A Nanobody Against an Acidimicrobiia Nucleotidyltransferase, Mutation by Mutation

The most distinctive residue at this site is a phenylalanine, a broad aromatic ring on a surface built mostly from small alanines and acidic side chains. The target is a nucleotidyltransferase from Acidimicrobiia, and the sequence shown may be only one domain of it. The binder is a nanobody, a single antibody domain that reaches its target mainly through three loops, CDR1, CDR2 and CDR3. Every structure and every outcome below is computed, judged by how a prediction model rates the interface, and nothing has been measured at the bench.

Target sequence: MTRRDSVLREHRDAILAAAAANKATSIALVGSVARGEDTAHSDYDFLANFAEGASLFDHAGLELALEDLLGAEVDVVSRGGLKAKHGGILADAIPL

Starting nanobody: QVQLVESGGGSVQAGGSLRLSCAASGYTFEARIMAWFRQAPGKGDERVAVIKVRRGSTNYADSVKGRFTISQDNAKNTVYLQMNSLKPEDTALYYCASIRLIGGNAKVANWGQGTQVTVSS

Predicted structure:
């Protein structure tokens, strides 16, 4: 099973639950895993929108929850924190 | 049981720098995240910076981005806060906390007692 299939099919509901528990209103798979270009050492990358009132702890908590779920390094980029230099990340996003 | 002890606070003029330390026993076994908070006079607690212990990833409050850096020395079970370009509004009691997941949510497990930082204009 590919890492992309693990996210989109096997763990989709658990990822959505982790997002909700940590005040993320939406979450999308991005990066090399989304493009199918990952290697065995690739991180999972996600793009998330966080609810108003979310804090640094909600962001970090989501990363930790997803790392525990997926057994690999996870990076979550906040939609509200995107800069112009992140333009390519949005083009590859696969919403869950 | 985690014990957290802060040090490195003091008085400095605006534009100056300070480096805070937070020494933790059991840090690598219990904490997933270490954080710095501050409480200014007449204000509530502000979450300043966090670091993921194993991976080293960091996040900052907007008010301190570009000026403050959180870091760790796993060999010493110590987390640091380097504070540069200090402003009078950075005056506060600074304290560290260890954080764990409870039911999928990040919760503070332990608090330090704090170290005072005073920035004069």
């Amino acid at each position: 099973m590919t890492r992309r299939d693990s996210v989109l099919r096997e763990h989709r509901d658990a990822i959505l639950a982790a997002a909700a528990a940590n005040k993320a209103t939406s979450i999308a798979l991005v990066g090399s895993v989304a493009r199918g270009e990952d290697t065995a050492h690739s991180d999972y990358d996600f793009l998330a929108n966080f609810a108003e009132g979310a804090s640094l702890f909600d962001h970090a908590g989501l990363e930790l929850a997803l790392e525990d779920l997926l057994g690999a390094e996870v990076d979550v980029v906040s939609r509200g924190g995107l800069k112009a230099k992140h333009g390519g990340i949005l083009a590859d996003a696969i919403p869950l | 049981q985690v014990q957290l002890v802060e040090s490195g606070g003091g008085s400095v003029q605006a534009g100056g720098s300070l480096r805070l330390s937070c020494a933790a026993s059991g840090y690598t076994f219990e904490a997933r995240i270490m954080a710095w908070f501050r409480q200014a006079p007449g204000k509530g607690d502000e979450r300043v910076a966090v670091i993921k212990v194993r991976r080293g990833s960091t996040n900052y409050a907007d008010s301190v981005k570009g000026r403050f850096t959180i870091s760790q020395d796993n060999a010493k079970n110590t987390v640091y806060l380097q504070m540069n370009s200090l402003k009078p509004e950075d005056t506060a009691l600074y304290y560290c906390a260890s954080i764990r997941l409870i039911g999928g949510n990040a919760k503070v497990a332990n608090w330090g007692q704090g170290t005072q930082v005073t920035v004069s204009s």

Numbering runs sequentially along each chain. The phenylalanine is F57 of the target. Around it lie L56, A60, G61, L64 and A65, with A17, A18, A21 and N22 on a neighboring stretch of helix. E63, E67, D68 and E73 supply negative charge. A binder therefore meets greasy patches beside acidic ones. The model does not place the starting nanobody reliably, so its contacts cannot be listed residue by residue. Each variant is compared with the parent sequence, meaning the best design so far.

1. The first variant is A35Y+R55K. Binder residue 35 is in CDR1 and residue 55 in CDR2; what the original alanine and arginine touch is unknown. The first mutation adds a large aromatic ring, while the second keeps a positive charge on a different side chain. Predicted outcome for the pair: loss of affinity. The parent sequence stays as it is. The variant has no reliable placement either, so the contacts offer no explanation, and the two mutations cannot be separated.

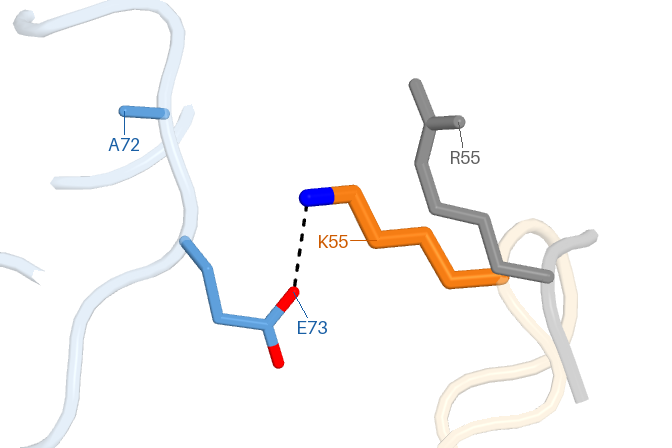
Close-up of R55K, with the old side chain in gray, the new one in orange and target residues A72 and E73 in blue; the old binder is laid onto the new pose. Here and below, any dashes link polar atoms that lie close in one sampled model; the text counts only contacts that most of the models share.

2. The next variant, L101F+N105K, changes two CDR3 positions. One leucine becomes a flat aromatic ring, and one neutral, polar asparagine becomes a positively charged lysine. The contacts of the original pair are again unresolved. The L101F+N105K variant should bind the target less tightly than the parent sequence, which is kept. Neither new side chain has a dependable position, so which of them does the harm remains open.

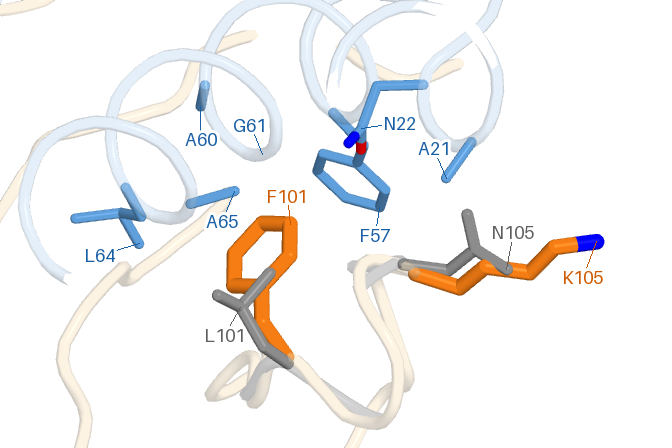
Close-up of L101F and N105K, with target residues including F57, L64, A65 and A21.

3. K52Y+A106L pairs a CDR2 mutation with a CDR3 mutation. Lysine gives up its positive charge for a tyrosine ring, and alanine grows into leucine. Neither original residue has a known partner at this stage. The predicted effect of K52Y+A106L on binding is detrimental, and the parent sequence is unchanged. Removing a positive charge is a plausible cost against a surface this acidic, but the larger residue 106 changes at the same time and could share the blame.

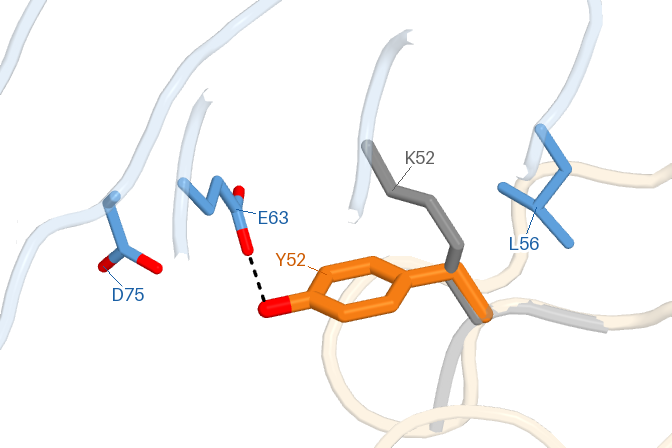
Close-up of K52Y near target residues L56, E63 and D75, with the old binder laid onto the new pose.

4. In R55S+G104R, a CDR2 arginine shrinks to a small polar serine, while a CDR3 glycine, which has no side chain, becomes a long, charged arginine. The parent's contacts at both places are undefined. For binding to the target, R55S+G104R is predicted to be neutral, so the parent sequence is retained. S55 now forms a hydrogen bond with target residue E73, whereas R104 finds no lasting partner. The new hydrogen bond may simply make up for the arginine that is lost.

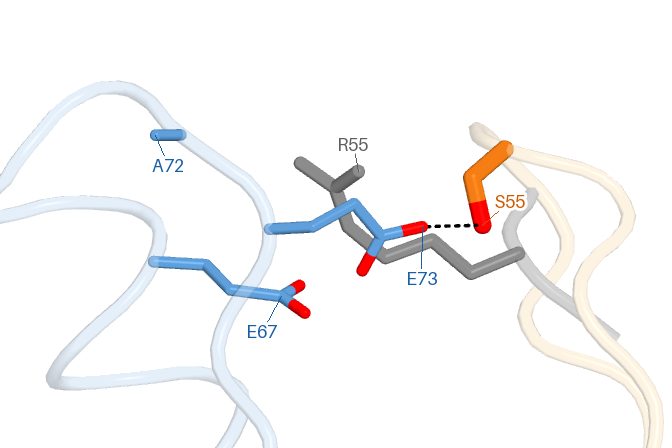
Close-up of R55S, with target residues E67, A72 and E73.

5. N59H is a single mutation in CDR2, replacing asparagine with histidine, a ring that can still form hydrogen bonds. The asparagine's own contacts are not resolved. Following N59H, the modelled binder–target complex shows essentially unchanged binding, and the parent sequence carries on. H59 makes a hydrogen bond with target residue E63. That contact looks sensible on paper, yet it brings no predicted gain; perhaps one polar side chain serves about as well as another here.

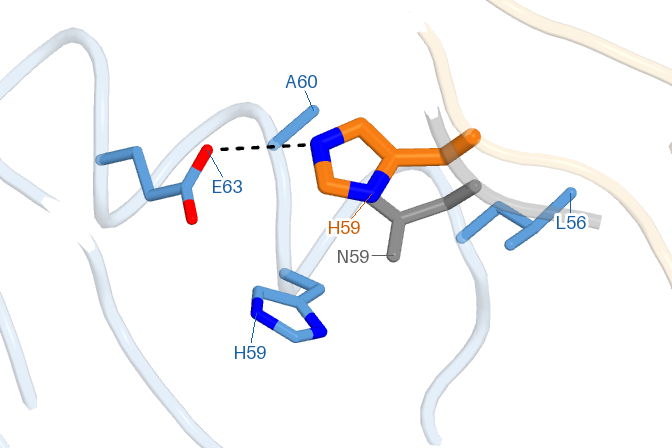
Close-up of N59H beside target residues L56, H59, A60 and E63.

6. R32N+I33Y alters two neighbors in CDR1. The first mutation removes a positive charge, and the second swaps a greasy, branched side chain for a larger aromatic one with a polar hydroxyl. Their starting contacts are unknown. Predicted outcome for R32N+I33Y: loss of affinity, with the parent sequence kept. The new residues cannot be placed with confidence. Losing the arginine's charge near acidic residues may contribute, though the pair does not isolate it.

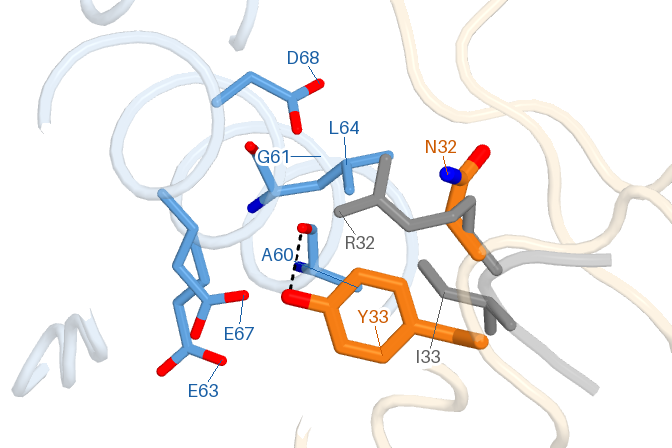
Close-up of R32N and I33Y, with target residues including E63, L64, E67 and D68.

7. K52Y+A106V again puts tyrosine in CDR2, this time with valine in CDR3, a side chain between alanine and leucine in size. The parent residues still lack defined contacts. The K52Y+A106V variant should, by prediction, bind the target less tightly than the parent sequence, which remains in place. K52Y is common to this variant and the third one, so the lost lysine charge is a reasonable suspect, but neither variant tests it alone.

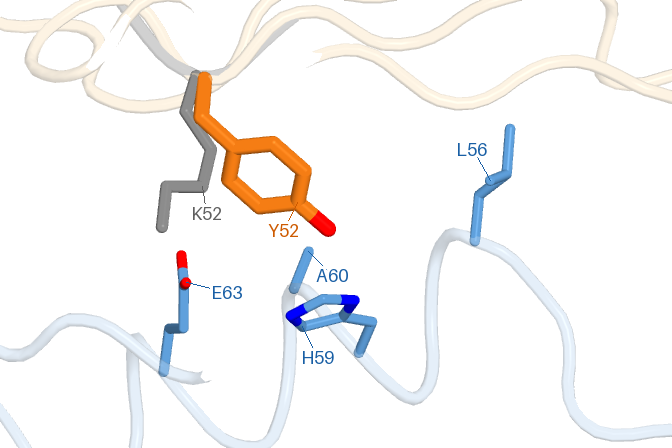
Close-up of K52Y near target residues L56, H59, A60 and E63, with the old binder laid onto the new pose.

8. G104F+N105R works on adjacent CDR3 positions. Glycine, with no side chain to offer, becomes phenylalanine, and asparagine becomes arginine. What they contact beforehand is not known. The predicted effect of G104F+N105R on binding is favorable, and both mutations are carried into the new parent sequence. F104 now rests against A17, A18 and A65 of the target, and its backbone forms a hydrogen bond with N22. R105 lies against A21. A likely reason is that the large ring covers greasy surface that glycine cannot, though the pair is only tested together.

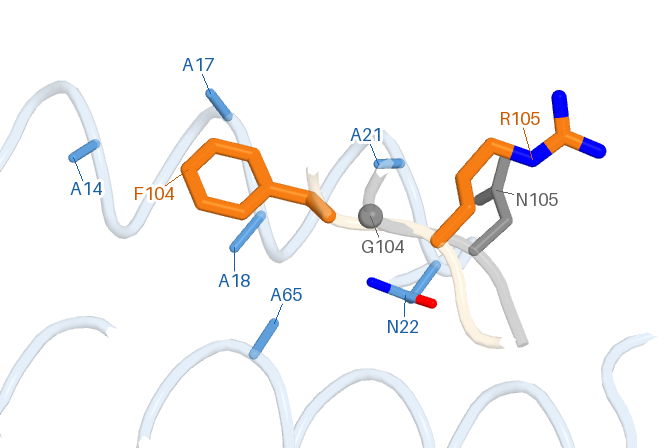
Close-up of G104F and N105R, with target residues including A17, A18, A21, N22 and A65.

9. I33G+K52P starts from a parent whose contacts can now be read. I33, in CDR1, sits against target residues A60 and L64. K52, in CDR2, touches E63 and forms salt bridges with both E63 and E67. Glycine removes the first side chain, and proline replaces the second with an uncharged ring. For binding to the target, I33G+K52P is predicted to be strongly detrimental, and the parent sequence stands. The model loses its dependable placement. Giving up two salt bridges is a probable cause, with the missing isoleucine possibly adding to it.

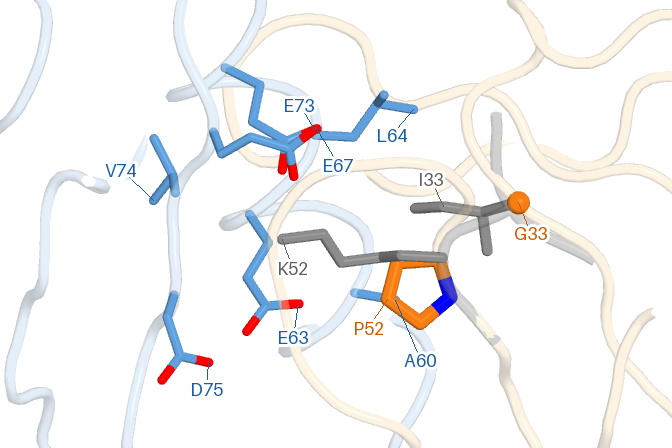
Close-up of I33G and K52P, with target residues including A60, E63, L64 and E67; the variant is laid onto the earlier design's pose.

10. R55N+L101F joins a CDR2 mutation to one in CDR3. In the parent, R55 forms a salt bridge with target residue D43 and leans on E73, while L101 sits against L64 and A65. Asparagine is shorter and uncharged; phenylalanine is bulkier than leucine. Following R55N+L101F, the modelled complex shows impaired binding, and the parent sequence is kept. No reliable contacts remain for either residue. The lost charge and the added bulk are both credible causes.

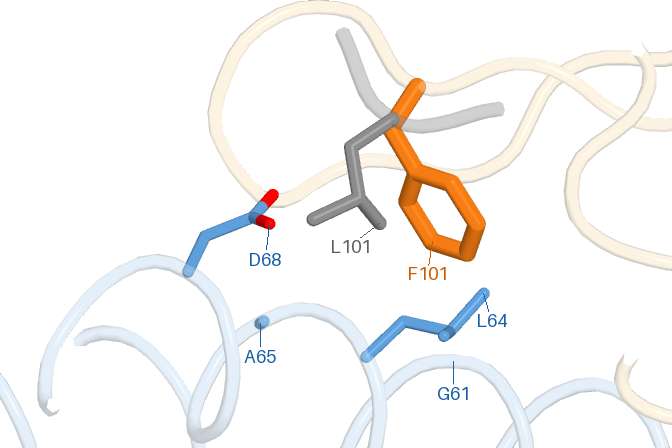
Close-up of L101F, with target residues G61, L64, A65 and D68.

11. K52M+I99K moves a positive charge, in effect, from CDR2 to CDR3. K52 holds its salt bridges with target residues E63 and E67, and I99 rests on F57. Methionine is long but uncharged; lysine is long and charged. Predicted outcome for K52M+I99K: a large loss of affinity, so the parent sequence does not change. The likely reason is a mismatch of chemistry, with a greasy side chain facing acids and a charged one facing an aromatic ring.

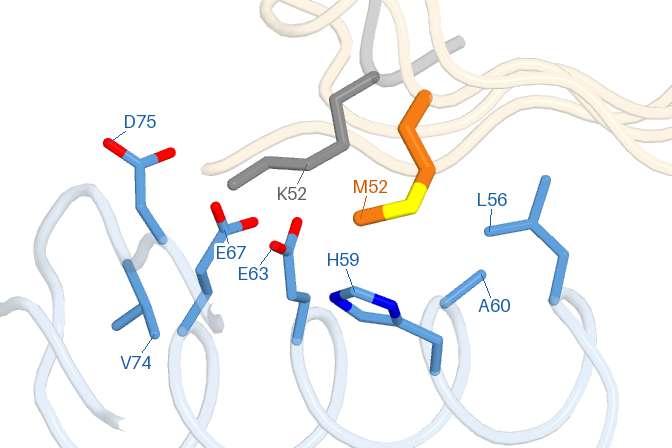
Close-up of K52M, with target residues including E63, E67 and V74.

12. V50I+L101W enlarges two greasy side chains. V50, in CDR2, makes only slight contact with target residues L56 and A60; L101, in CDR3, sits against L64 and A65. Isoleucine adds a little bulk and tryptophan a great deal. The V50I+L101W variant should, by prediction, bind the target far less tightly than the parent sequence, which is retained. Neither new side chain is placed reliably. Tryptophan may be too large for the leucine's space, but V50I is not ruled out.

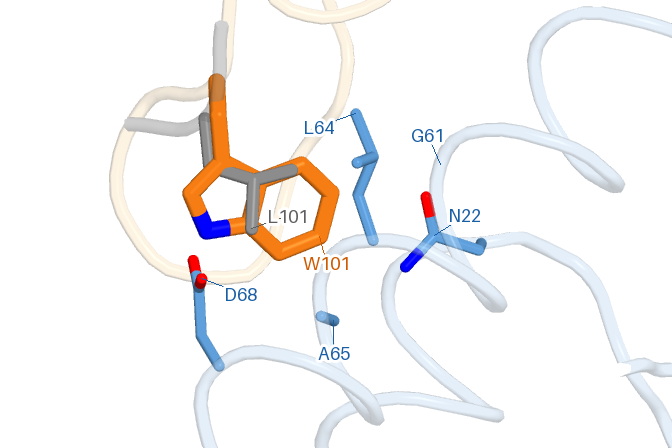
Close-up of L101W, with target residues including G61, L64, A65 and D68.

13. I33A+K107E trims a CDR1 side chain and reverses a charge in CDR3. I33 touches target residues A60 and L64, while K107 has no lasting contact with the target. The predicted effect of I33A+K107E on binding is favorable, and both mutations join the parent sequence. Curiously, A33 loses the isoleucine's contacts and E107 gains none. Elsewhere, the side chain of R105 picks up a hydrogen bond to the backbone of A21. The direct contacts do not explain the improvement, and the pair leaves its source unresolved.

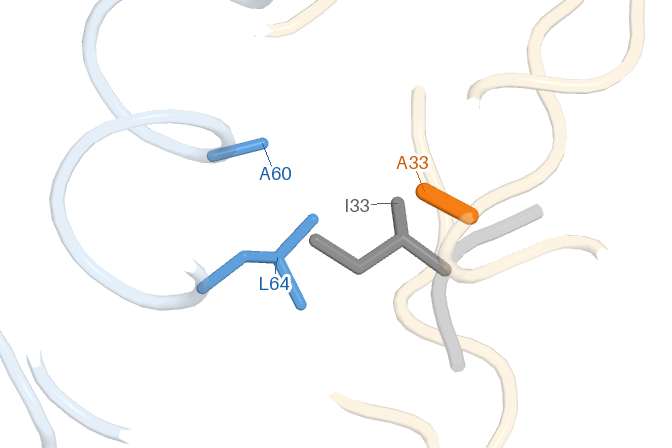
Close-up of I33A beside target residues A60 and L64.

14. L101F now appears alone. The CDR3 leucine still sits against target residues L64 and A65, and phenylalanine offers a wider, flatter, equally greasy surface. For binding to the target, L101F is predicted to be strongly detrimental, and the parent sequence is unchanged. With no second mutation to share the blame, the loss belongs to this substitution. The model finds no dependable placement, and the probable reason is size: the ring seems not to fit where leucine does.

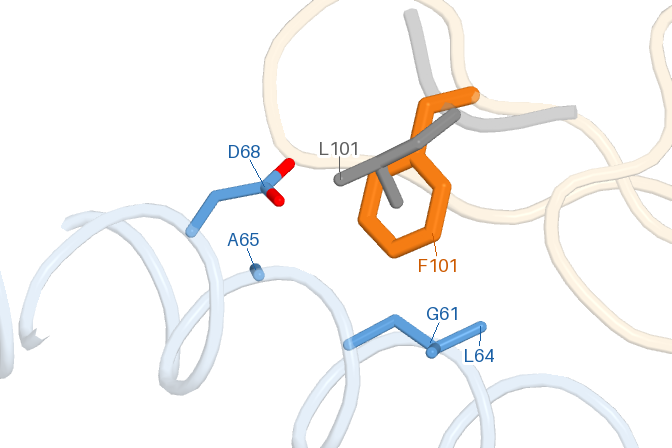
Close-up of L101F, with target residues G61, L64, A65 and D68.

15. R55K+I99F makes two conservative swaps. R55 forms a salt bridge with target residue D43, and I99 rests on F57. Lysine keeps the positive charge, and phenylalanine keeps the greasy character. Following R55K+I99F, the modelled complex nonetheless shows impaired binding, and the parent sequence is kept. K55 preserves the salt bridge with D43 and also touches E73, while F99 remains on F57. These contacts look intact, so they do not account for the loss.

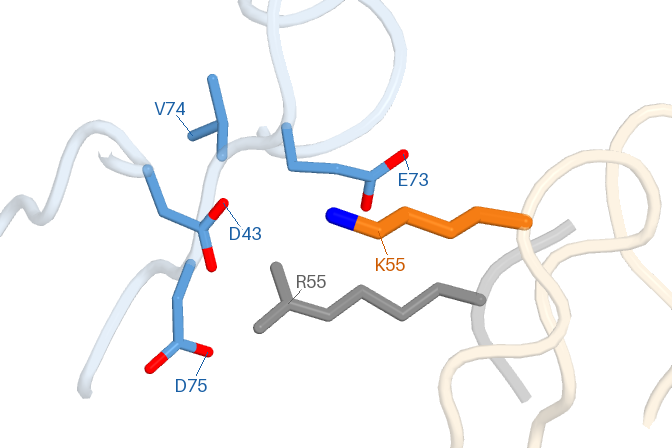
Close-up of R55K, with target residues D43, E73, V74 and D75.

16. A106L is a single CDR3 mutation. The alanine only grazes target residues N22, F57 and G61; leucine is larger and greasier. Predicted outcome for A106L: a large gain of affinity, and the mutation enters the parent sequence. L106 settles against F57, A60 and G61. R47 and N59 now contact L56, and R55 forms a salt bridge with E73, while V108 gives up its contact with F57. The likely reason is that leucine fills greasy space the alanine leaves open.

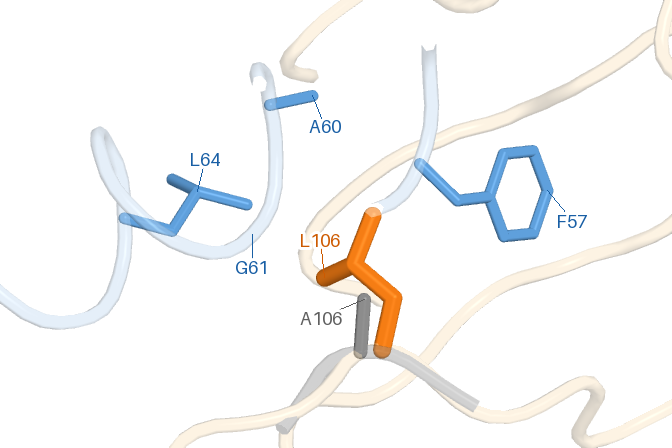
Close-up of A106L, with target residues F57, A60, G61 and L64.

17. R100G removes a long, charged CDR3 side chain altogether. R100 has no lasting contact with the target, and G100 has none either. The R100G variant should, by prediction, bind the target about as well as the parent sequence, which is left as it is. The simplest inference is that a side chain without a partner costs little to remove.

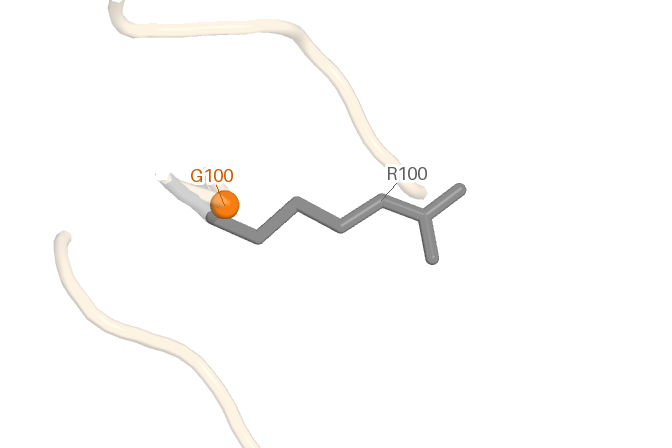
Close-up of R100G, where no target residue is close enough to be drawn.

The overall best is therefore the parent sequence that carries G104F, N105R, I33A, K107E and A106L. It is predicted to bind far better than the starting nanobody, with a confidently modelled interface.

Final nanobody: QVQLVESGGGSVQAGGSLRLSCAASGYTFEARAMAWFRQAPGKGDERVAVIKVRRGSTNYADSVKGRFTISQDNAKNTVYLQMNSLKPEDTALYYCASIRLIGFRLEVANWGQGTQVTVSS

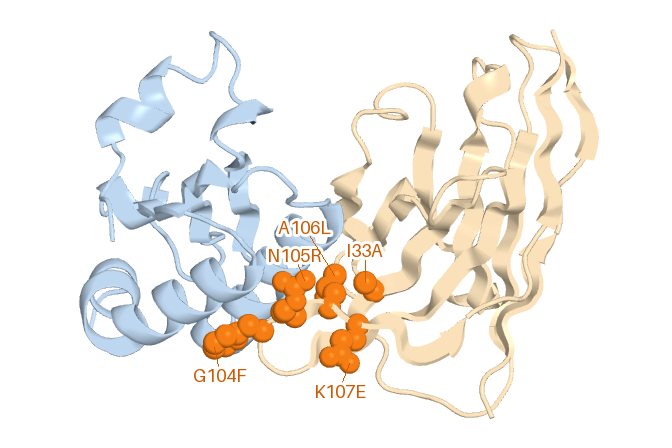
The whole final complex, with the target in pale blue, the binder in pale orange and the side chains that differ from the start as orange spheres.

What this target wants, as far as the predictions go, is a greasy CDR3 flanked by positive charge. F57 is the center: I99, L106, A35, F37 and R47 of the binder all touch it. Position 106 favors leucine, whose benefit is clear when tested alone in the later parent, although it did not rescue the earlier pairing with K52Y. Position 101 favors leucine against L64; phenylalanine fails alone, and tryptophan fares badly in a pair. At 104, a large aromatic side chain suits the alanine-lined surface around A17, A18, A21 and A65, beside an arginine at 105 that reaches D58 and A21. Those two arrived together, so their shares are unknown.

The acidic residues call for positive charge. K52 pairs with E63 and E67, and every variant lacking it is predicted to be worse, though always alongside another mutation. R32 pairs with D68, and R55 with E73. Position 55 is less clear-cut, since serine was tolerated in one pair while lysine did poorly in two. Position 33 accepts alanine, at least together with K107E, while N59 and R100 look tolerant of the single changes tried. The predictions favor avoiding oversized rings at 101, uncharged residues at 52, and a charge at 99, where a greasy side chain meets F57; that last caution rests on one paired variant.